The target is an HNH endonuclease from Bacteria.

Target sequence: MRGFTAQTIPQRTDIDIPIRYNDERNKKYLYGEQGGFCNGCEEHFKPRYFEVDHIIPKSKGGTDHISNLQLLCGPCNKLKGTKTQEELLVLLTDKGWLKRKKAA

Starting nanobody, numbered sequentially along the chain shown: QVQLVESGGGLVQAGGSLRLSCTASGYISSINRMAWYRQAPGKERELVAAILSSGTLYYADSVKGRFTISRDNTKNTVSLQMDSLKPEDTAVYYCNANIFDESAGRRINFWGQGTQVTVSS

Modelled complex:
Amino acid sequence: MRGFTAQTIPQRTDIDIPIRYNDERNKKYLYGEQGGFCNGCEEHFKPRYFEVDHIIPKSKGGTDHISNLQLLCGPCNKLKGTKTQEELLVLLTDKGWLKRKKAA
Amino acid sequence: QVQLVESGGGLVQAGGSLRLSCTASGYISSINRMAWYRQAPGKERELVAAILSSGTLYYADSVKGRFTISRDNTKNTVSLQMDSLKPEDTAVYYCNANIFDESAGRRINFWGQGTQVTVSS
């Protein structure tokens, strides 16, 4: 159960109207959910620096449903391409764009 | 299934102090970040402070030098010490945890219900 009450993004309450995966409504929702942090490098950005990414790439069977979408900053999105999220995180760590934590 | 429980909000005079606390419980594979956000009436929610698992700290410019975020990894607790409070700090404060879900291979954000902080003139 999520206790998020601070921001309401208009949701499609009616699925008969198609919405593109990168529609601004999706972007606003995802920005609120991610708290403004990139899901790749973990840096904080204003909304204009984000791009919508398919977590599971379309080429690997991913869908346009909001549950398969995330925000990445431009550089992280370009680096991810058709890689999985796990591959992206490894690559970002290797490049020094992401510091890996010690296990808690 | 992560639950965040916030505490420590309330009413305080300008110049005073409050300490917010948030404890994460439930099934937790790996916490990447814990953070505090706030939202004032009529305004968008904003990041106040964050502490990443690397130890990296992030503060909004408006609170630097007055607020201190800290984390107790043994209890999965994040705290926000708020000193020299101003009326502009009045808002609902939300705890946030970013967790990597190994089974889904993705990051997931959890949010608390919020706690009201009111700073009177």

Nothing here was measured in a lab: the structures were computed, and each effect was called from a prediction model's own score for the interface.

## Trial 1: N98→K

With N98→K applied to the starting design, the first running best, binding was predicted to go down. N98 sat in CDR3, where it made only slight contact with the target's E42. K98 instead hydrogen-bonded to the backbone of the target's E33, and the modelled pose shifted. In the new pose, the binder's R107 lost its salt bridge with the target's E42, and L47 no longer touched H44. The likely reason is that one new hydrogen bond did not make up for the lost salt bridge. The starting design stayed the running best.

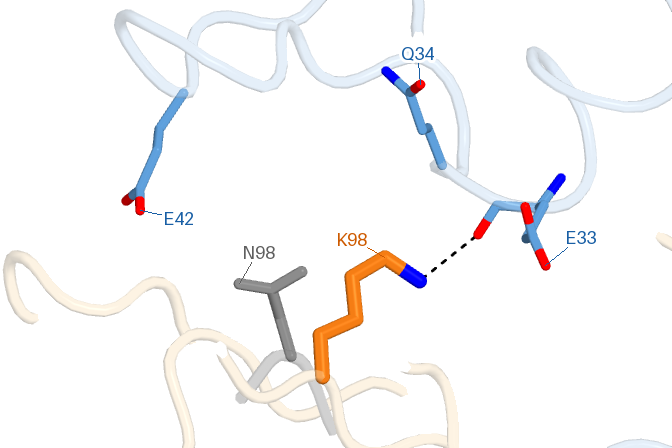
Close-up of N98→K, with the old side chain in gray, the new one in orange and the target's E33, Q34 and E42 in blue. These views use one predicted model apiece and draw its polar contacts as dashes; the text counts only contacts that most of the models share.

## Trial 2: I99→L and R107→N

The double mutation I99→L, R107→N was classified as affinity-enhancing by prediction, and the variant became the running best. Both positions are in CDR3. Residue 99 had no steady target contact before or after. R107 had bonded to the backbone of the target's N39 and formed a salt bridge with E42; N107 kept against N39 and hydrogen-bonded to the target's Q85 instead. The pose shifted, and the binder's N32 gained a hydrogen bond to the target's R100. Asparagine is polar and can pair with glutamine, which may have helped, but the two mutations were never separated, so neither can take the credit.

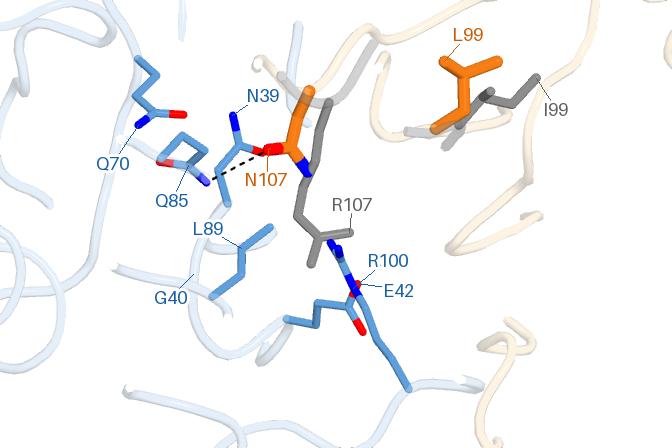
Close-up of R107→N and I99→L, with the target's N39, G40, E42, Q70, Q85, L89 and R100.

## Trial 3: Y58→I

The Y58→I variant looked like a better binder than the running best, as far as the prediction goes, and it was carried forward. Y58, in CDR2, had no steady contact with the target. I58 settled against the target's F37, probably a good match because both side chains are hydrophobic. Nearby in CDR2, the binder's S53 also gained hydrogen bonds, to the target's E42 and to the backbone of K99.

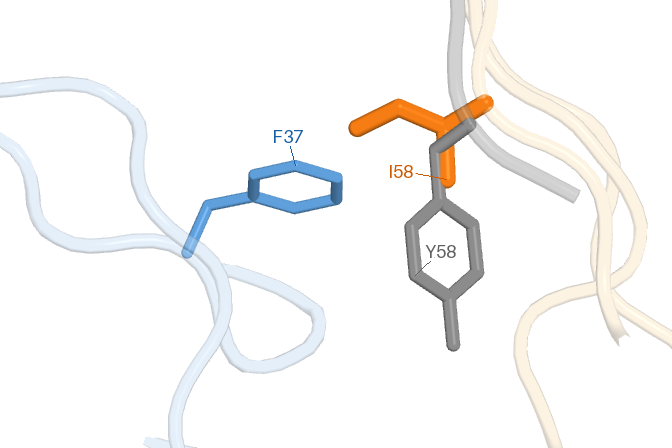
Close-up of Y58→I, with the target's F37.

## Trial 4: R33→L and N109→S

In the variant carrying R33→L and N109→S, recognition of the target was predicted to be far poorer than in the running best, which was kept. R33, in CDR1, had lain against the target's F37, and N109, in CDR3, against the target's E33. The model could not place the variant with any certainty, so its new contacts cannot be read. Leucine is hydrophobic and could in principle suit F37, but it lacks arginine's charged, hydrogen-bonding head group, which may be what was missed. The pair does not show how much N109→S contributed.

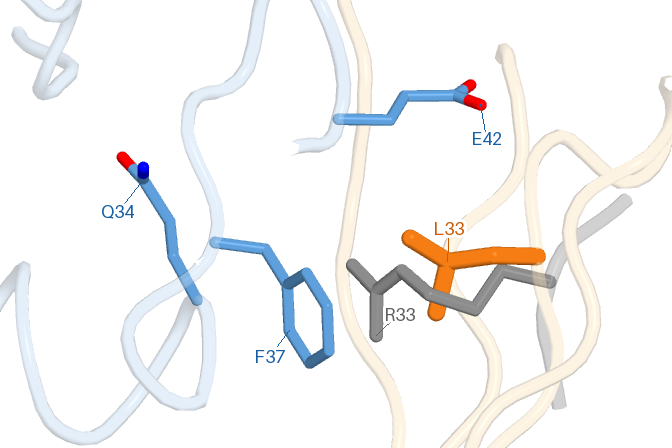
Close-up of R33→L, with the target's Q34, F37 and E42.

## Trial 5: N32→W and R106→G

When N32→W and R106→G were applied together, binding was predicted to go down sharply. N32, in CDR1, had been only lightly in touch with the target's R100; W32 turned up against the target's N39 in a shifted pose. R106, in CDR3, had rested on the target's I55 and hydrogen-bonded to the backbone of S67, while G106 kept only a trace of contact with I55 and I56. The binder's W111 also came away from the target's E33 and G35. Glycine has no side chain with which to replace arginine's contacts, a plausible part of the loss, though the pair leaves the shares unknown. The running best did not change.

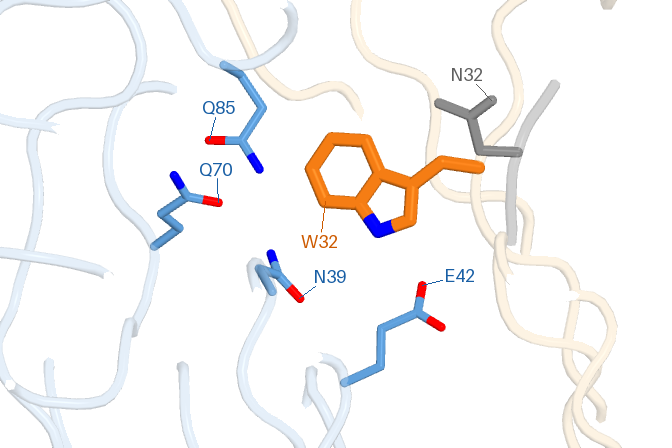
Close-up of N32→W, with the old binder laid onto the new pose and the target's N39, E42, Q70 and Q85.

## Trial 6: A50→P and F100→P

The mutant A50→P, F100→P was classified as strongly affinity-reducing by prediction, and it was dropped. A50, in CDR2, had brushed the target's F37; P50 met the target's F4 instead. F100, in CDR3, had covered the target's Q85, E86 and L89, whereas P100 had no steady contact. The pose moved, and the binder's R33 left F37. Proline is smaller than phenylalanine and not aromatic, which probably explains some of the damage at position 100, but A50→P may have added to it.

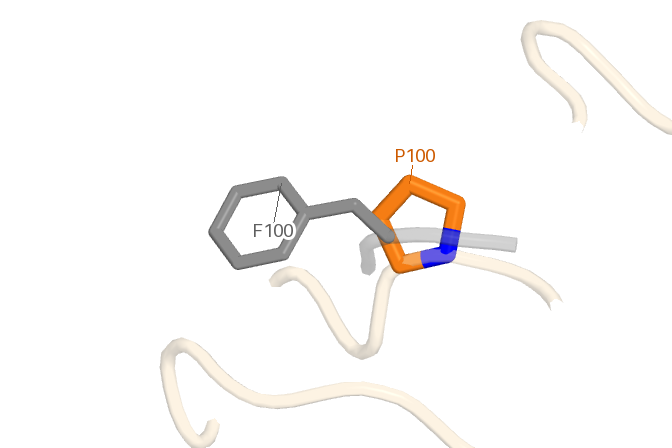
Close-up of F100→P, with the old binder laid onto the new pose and no target residue near enough to be drawn.

## Trial 7: A104→L

The A104→L variant looked like neither a better nor a worse binder than the running best in the prediction, so the running best stood. A104 is in CDR3 and had no steady target contact, and the larger L104 found none either. The one recorded change was elsewhere: the binder's S53 lost its hydrogen bond to the backbone of the target's K99. A hydrophobic side chain that meets nothing on the target would be expected to change little.

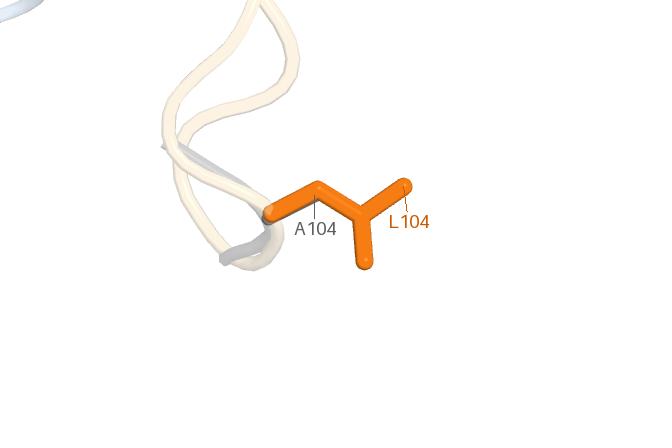
Close-up of A104→L, with no target residue near enough to be drawn.

## Trial 8: I58→R and N98→G

In the variant with I58→R and N98→G, recognition of the target was predicted to be poorer than in the running best, which was retained. I58, in CDR2, had been resting on the target's F37; R58 left it for a salt bridge with the target's E43. In CDR3, N98 had made slight contact with the target's N39, and G98 had no steady contact. The pose shifted, and the binder's R45 lost its hydrogen bond to the backbone of the target's G32. The new salt bridge apparently did not pay for what was given up, but the trial cannot say which mutation mattered more.

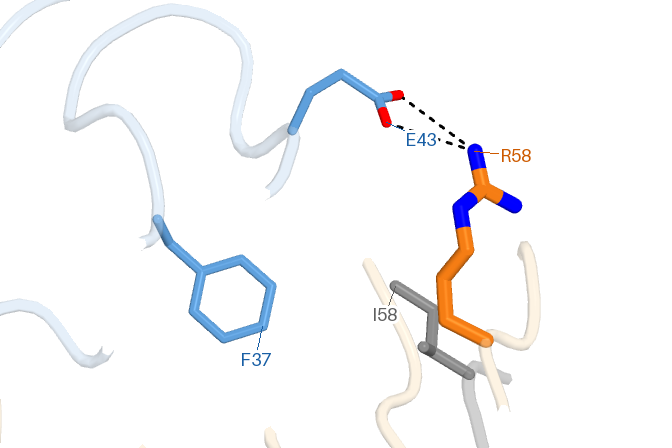
Close-up of I58→R, with the target's F37 and E43.

## Trial 9: I108→V

With I108→V applied to the binder, binding was predicted to stay flat, and the running best was left as it was. I108 lies in CDR3 without steady target contact, and the same was true of V108. The binder's W111 no longer rested on the target's E33, yet the prediction held level. Valine is only slightly smaller than isoleucine and just as hydrophobic, so a small effect is unsurprising.

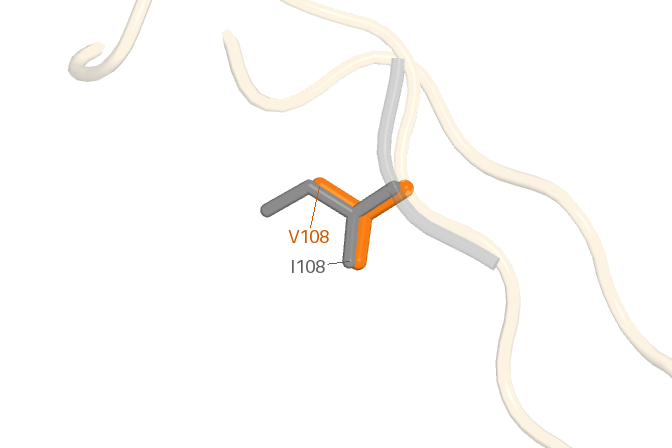
Close-up of I108→V, with no target residue near enough to be drawn.

## Trial 10: S54→W

The mutant S54→W was classified as affinity-reducing by prediction and was not carried forward. S54, in CDR2, had rested on the target's K99. W54 covered more of the target, reaching K99, R100 and K101. Meanwhile its neighbor S53 lost both of its hydrogen bonds to the target's E42, and the binder's L52 came off F37. Tryptophan is far larger than serine, and its bulk may have disturbed these neighbors.

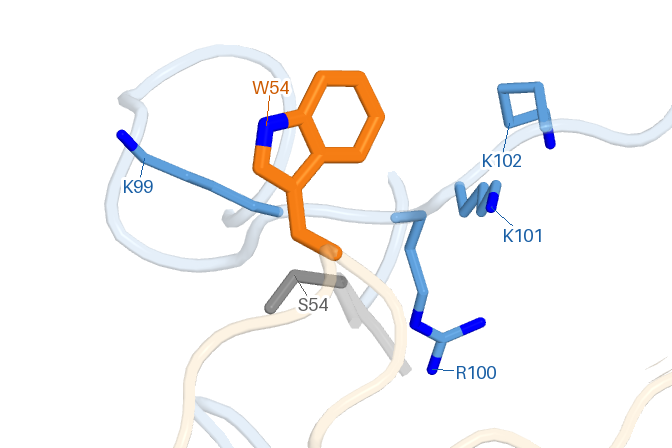
Close-up of S54→W, with the target's K99, R100, K101 and K102.

## Trial 11: R106→N

The R106→N variant looked like a worse binder than the running best by prediction, so the running best was kept. This tested position 106 in CDR3 by itself. N106 still touched the target's I55 but lost R106's hydrogen bond to the backbone of S67. Asparagine is shorter than arginine, which likely left it unable to keep both contacts. The binder's L52 gained contact with the target's E42, while S53 lost its bond to the backbone of K99.

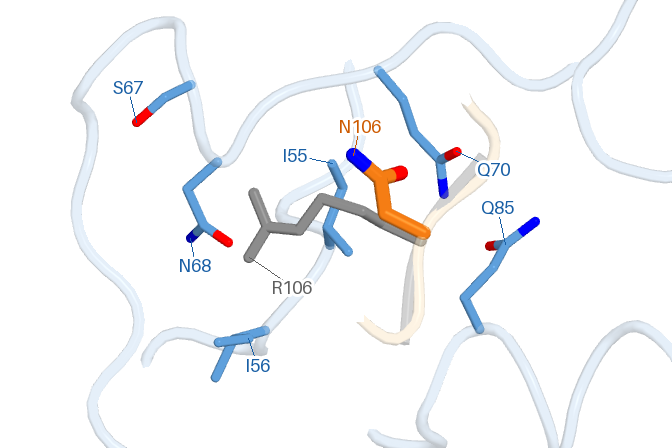
Close-up of R106→N, with the target's I55, I56, S67, N68, Q70 and Q85.

## Trial 12: R33→Y

In the R33→Y variant, recognition of the target was predicted to be far poorer than in the running best, which remained in place. R33, in CDR1, had lain against the target's F37. Tyrosine is aromatic and might have been expected to suit F37, but the model reached no trustworthy placement, so no new contacts can be described. As with leucine, arginine's charged head group was gone, this time with no second mutation to share the blame.

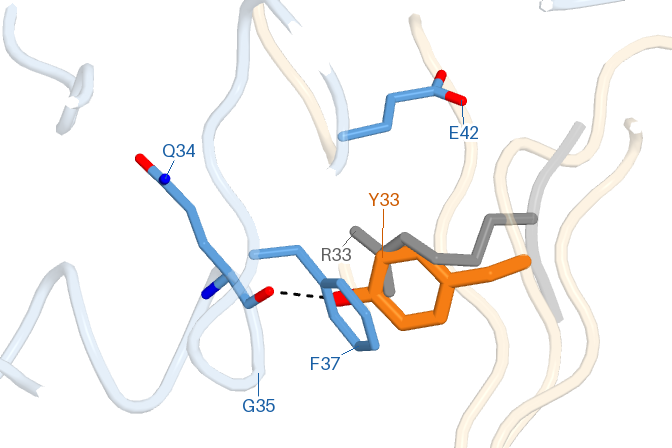
Close-up of R33→Y, with the target's Q34, G35, F37 and E42.

## Trial 13: F100→L and N107→A

With F100→L and N107→A applied together, binding was predicted to go down by a large margin, and the variant was set aside. In CDR3, F100 had covered the target's Q85, E86 and L89; L100 had only faint contact with L89 and R100. N107 had touched the target's N39 and hydrogen-bonded to Q85, while A107 kept just a trace of N39. Both replacements are smaller, and alanine's side chain cannot hydrogen-bond, so each probably cost something. Their shares cannot be told apart.

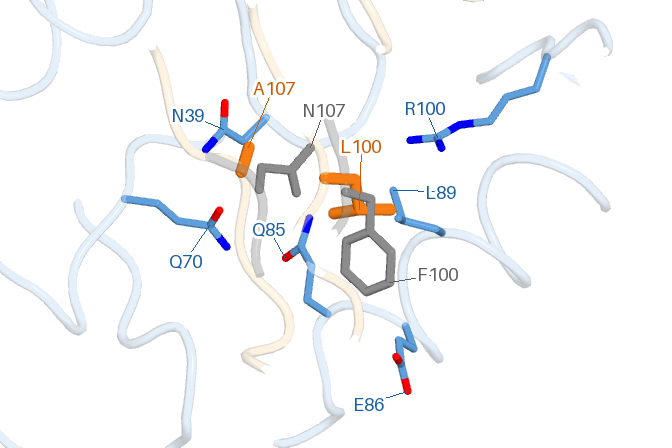
Close-up of F100→L and N107→A, with the target's N39, Q70, Q85, E86, L89 and R100.

## Trial 14: R33→M

The mutant R33→M was classified as strongly affinity-reducing by prediction, leaving the running best unchanged. At this CDR1 position, methionine is long and flexible but uncharged. R33's contact with the target's F37 could not be compared with a new one, because the model again gave no dependable placement. Length and a hydrophobic surface were apparently not enough to stand in for arginine.

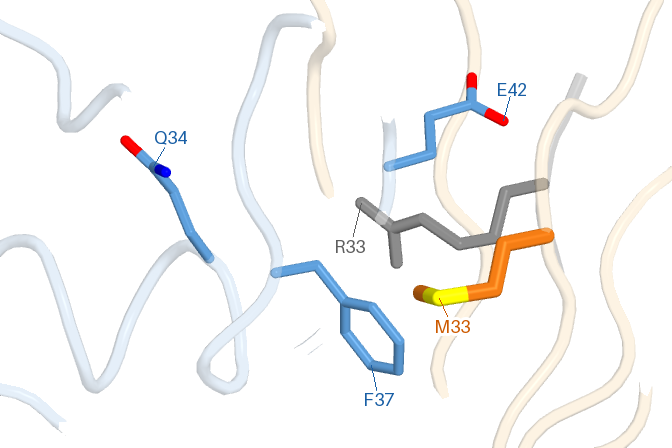
Close-up of R33→M, with the target's Q34, F37 and E42.

## Trial 15: S53→G

The S53→G variant looked like a worse binder than the running best in the prediction, and it went no further. S53, in CDR2, had made hydrogen bonds to the target's E42, to the backbone of K99 and, backbone to backbone, with K101. G53 was left only grazing K99 and K101. Glycine has no side chain to offer hydrogen bonds, a likely cause of at least part of the loss. The binder's N107 gained a bond to the backbone of the target's N39, without rescuing the prediction.

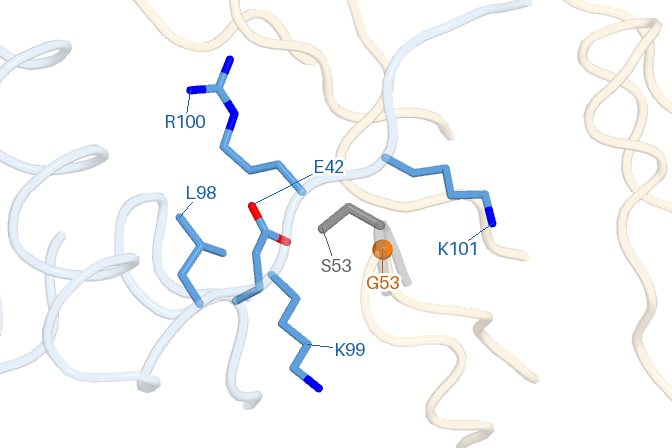
Close-up of S53→G, with the target's E42, L98, K99, R100 and K101.

## Trial 16: S53→G and F100→N

In the variant with S53→G and F100→N, recognition of the target was predicted to be far poorer than in the running best, which was kept. G53 again lost the hydrogen bonds of S53, and N100 had no steady contact where F100 had covered the target's Q85, E86 and L89. The pose shifted, and N107 lost its bond to Q85. S53→G alone had brought a smaller drop, so F100→N seems to have added a further cost, probably because asparagine is small, polar and not aromatic.

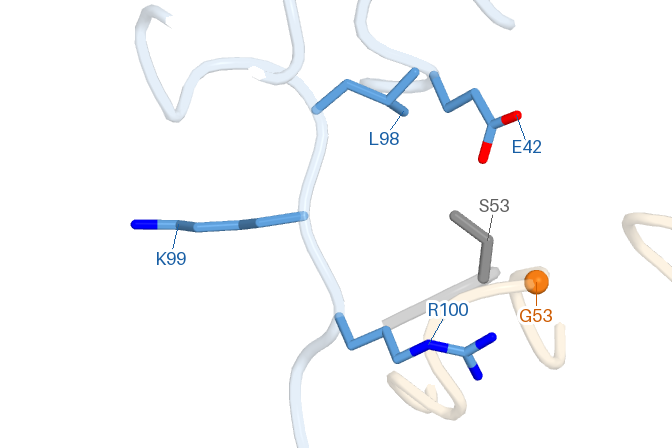
Close-up of S53→G in the double variant, with the target's E42, L98, K99 and R100.

## Trial 17: L52→I

With L52→I applied to the binder, binding was predicted to stay flat, and the running best stood. L52, in CDR2, rested on the target's F37, and so did I52. Leucine and isoleucine are equally large and both hydrophobic, which fits the result. The binder's S53 lost its bond to the backbone of the target's K99, and W111 lost contact with E33, but neither loss showed in the outcome.

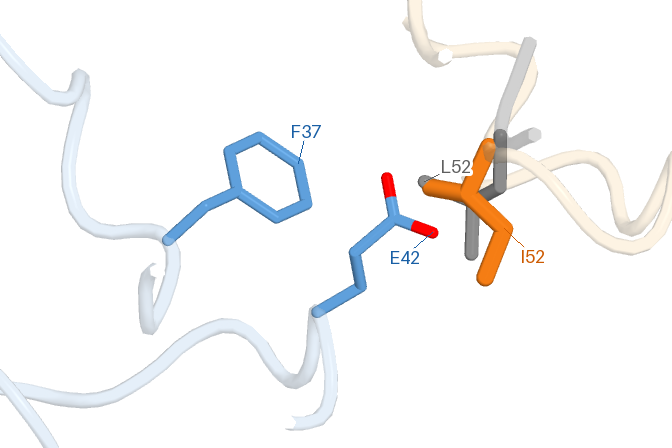
Close-up of L52→I, with the target's F37 and E42.

## Trial 18: R33→K

The mutant R33→K was classified as strongly affinity-reducing by prediction, and it was not adopted. Lysine keeps the positive charge at this CDR1 position, yet the model could not settle on a reliable placement here either. Charge alone was therefore not sufficient. Arginine's larger head group can make more hydrogen bonds than lysine's, which may be the difference, though no contacts are available to confirm it.

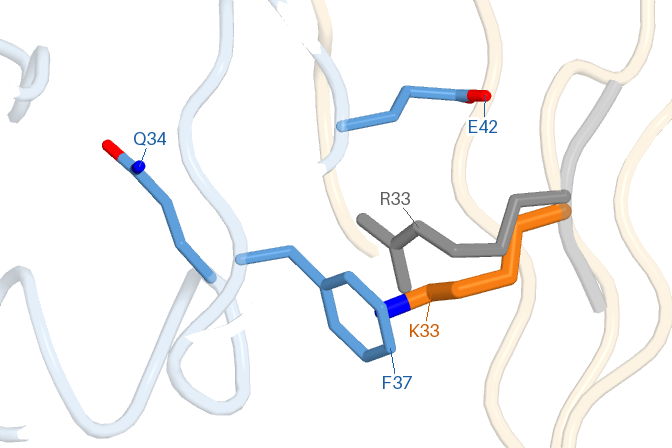
Close-up of R33→K, with the variant laid onto the earlier design's pose and the target's Q34, F37 and E42.

## Trial 19: N32→D

The N32→D variant looked like a better binder than the running best, again by prediction, and it replaced it. N32, in CDR1, had only grazed the target's R100, whereas D32 formed a salt bridge with it. The opposite charges offer a simple explanation. The binder's R33 and L52 also gained contact with the target's E42, and N109 hydrogen-bonded to the backbone of E33.

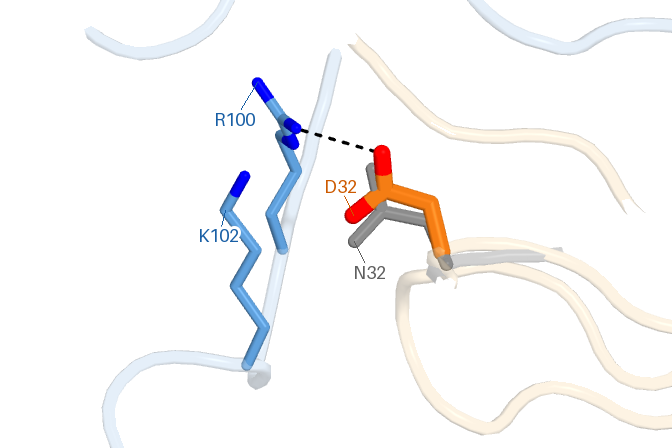
Close-up of N32→D, with the target's R100 and K102.

## Final design

The last variant was the overall best. It carried N32→D, Y58→I, I99→L and R107→N, and was predicted to be a far better binder than the starting design.

Final nanobody: QVQLVESGGGLVQAGGSLRLSCTASGYISSIDRMAWYRQAPGKERELVAAILSSGTLIYADSVKGRFTISRDNTKNTVSLQMDSLKPEDTAVYYCNANLFDESAGRNINFWGQGTQVTVSS

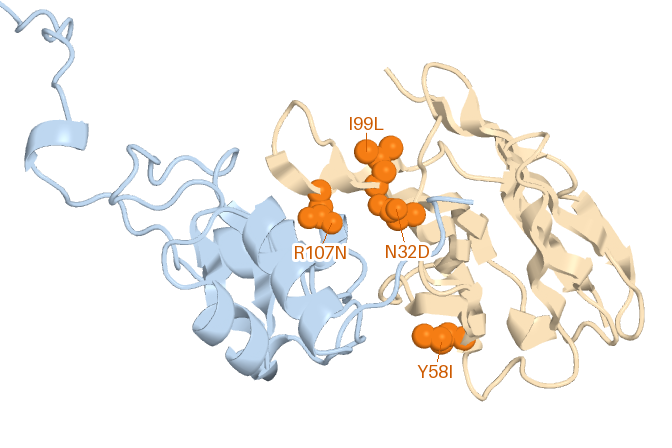
The whole final complex, with the target in pale blue, the binder in pale orange and the side chains that differ from the start as orange spheres.

## What this target wants from a binder

The predictions favor arginine at position 33, beside the target's F37 and E42. Leucine, tyrosine, methionine and lysine all fell far behind, three of them as single mutations, so neither charge nor a hydrophobic surface alone should be trusted there. Position 100 favors a large aromatic side chain over the target's Q85, E86 and L89; proline, leucine and asparagine all did badly, though always alongside another mutation.

Near the target's basic stretch, K99 to K101, the predictions favor an acid at 32, facing R100, and small serines at 53 and 54. Glycine at 53 gave up hydrogen bonds, and tryptophan at 54 gained contacts but still scored worse. Position 106 favors arginine, which reaches I55 and the backbone of S67.

Isoleucine suited position 58, against F37; arginine there did worse, but only together with N98→G. Asparagine at 107 suits N39 and Q85, with the caution that it arrived with I99→L. Lysine at 98 is best avoided. Positions 52, 104 and 108 tolerated the similar or hydrophobic replacements tried, so they offer room for change but little sign of gain.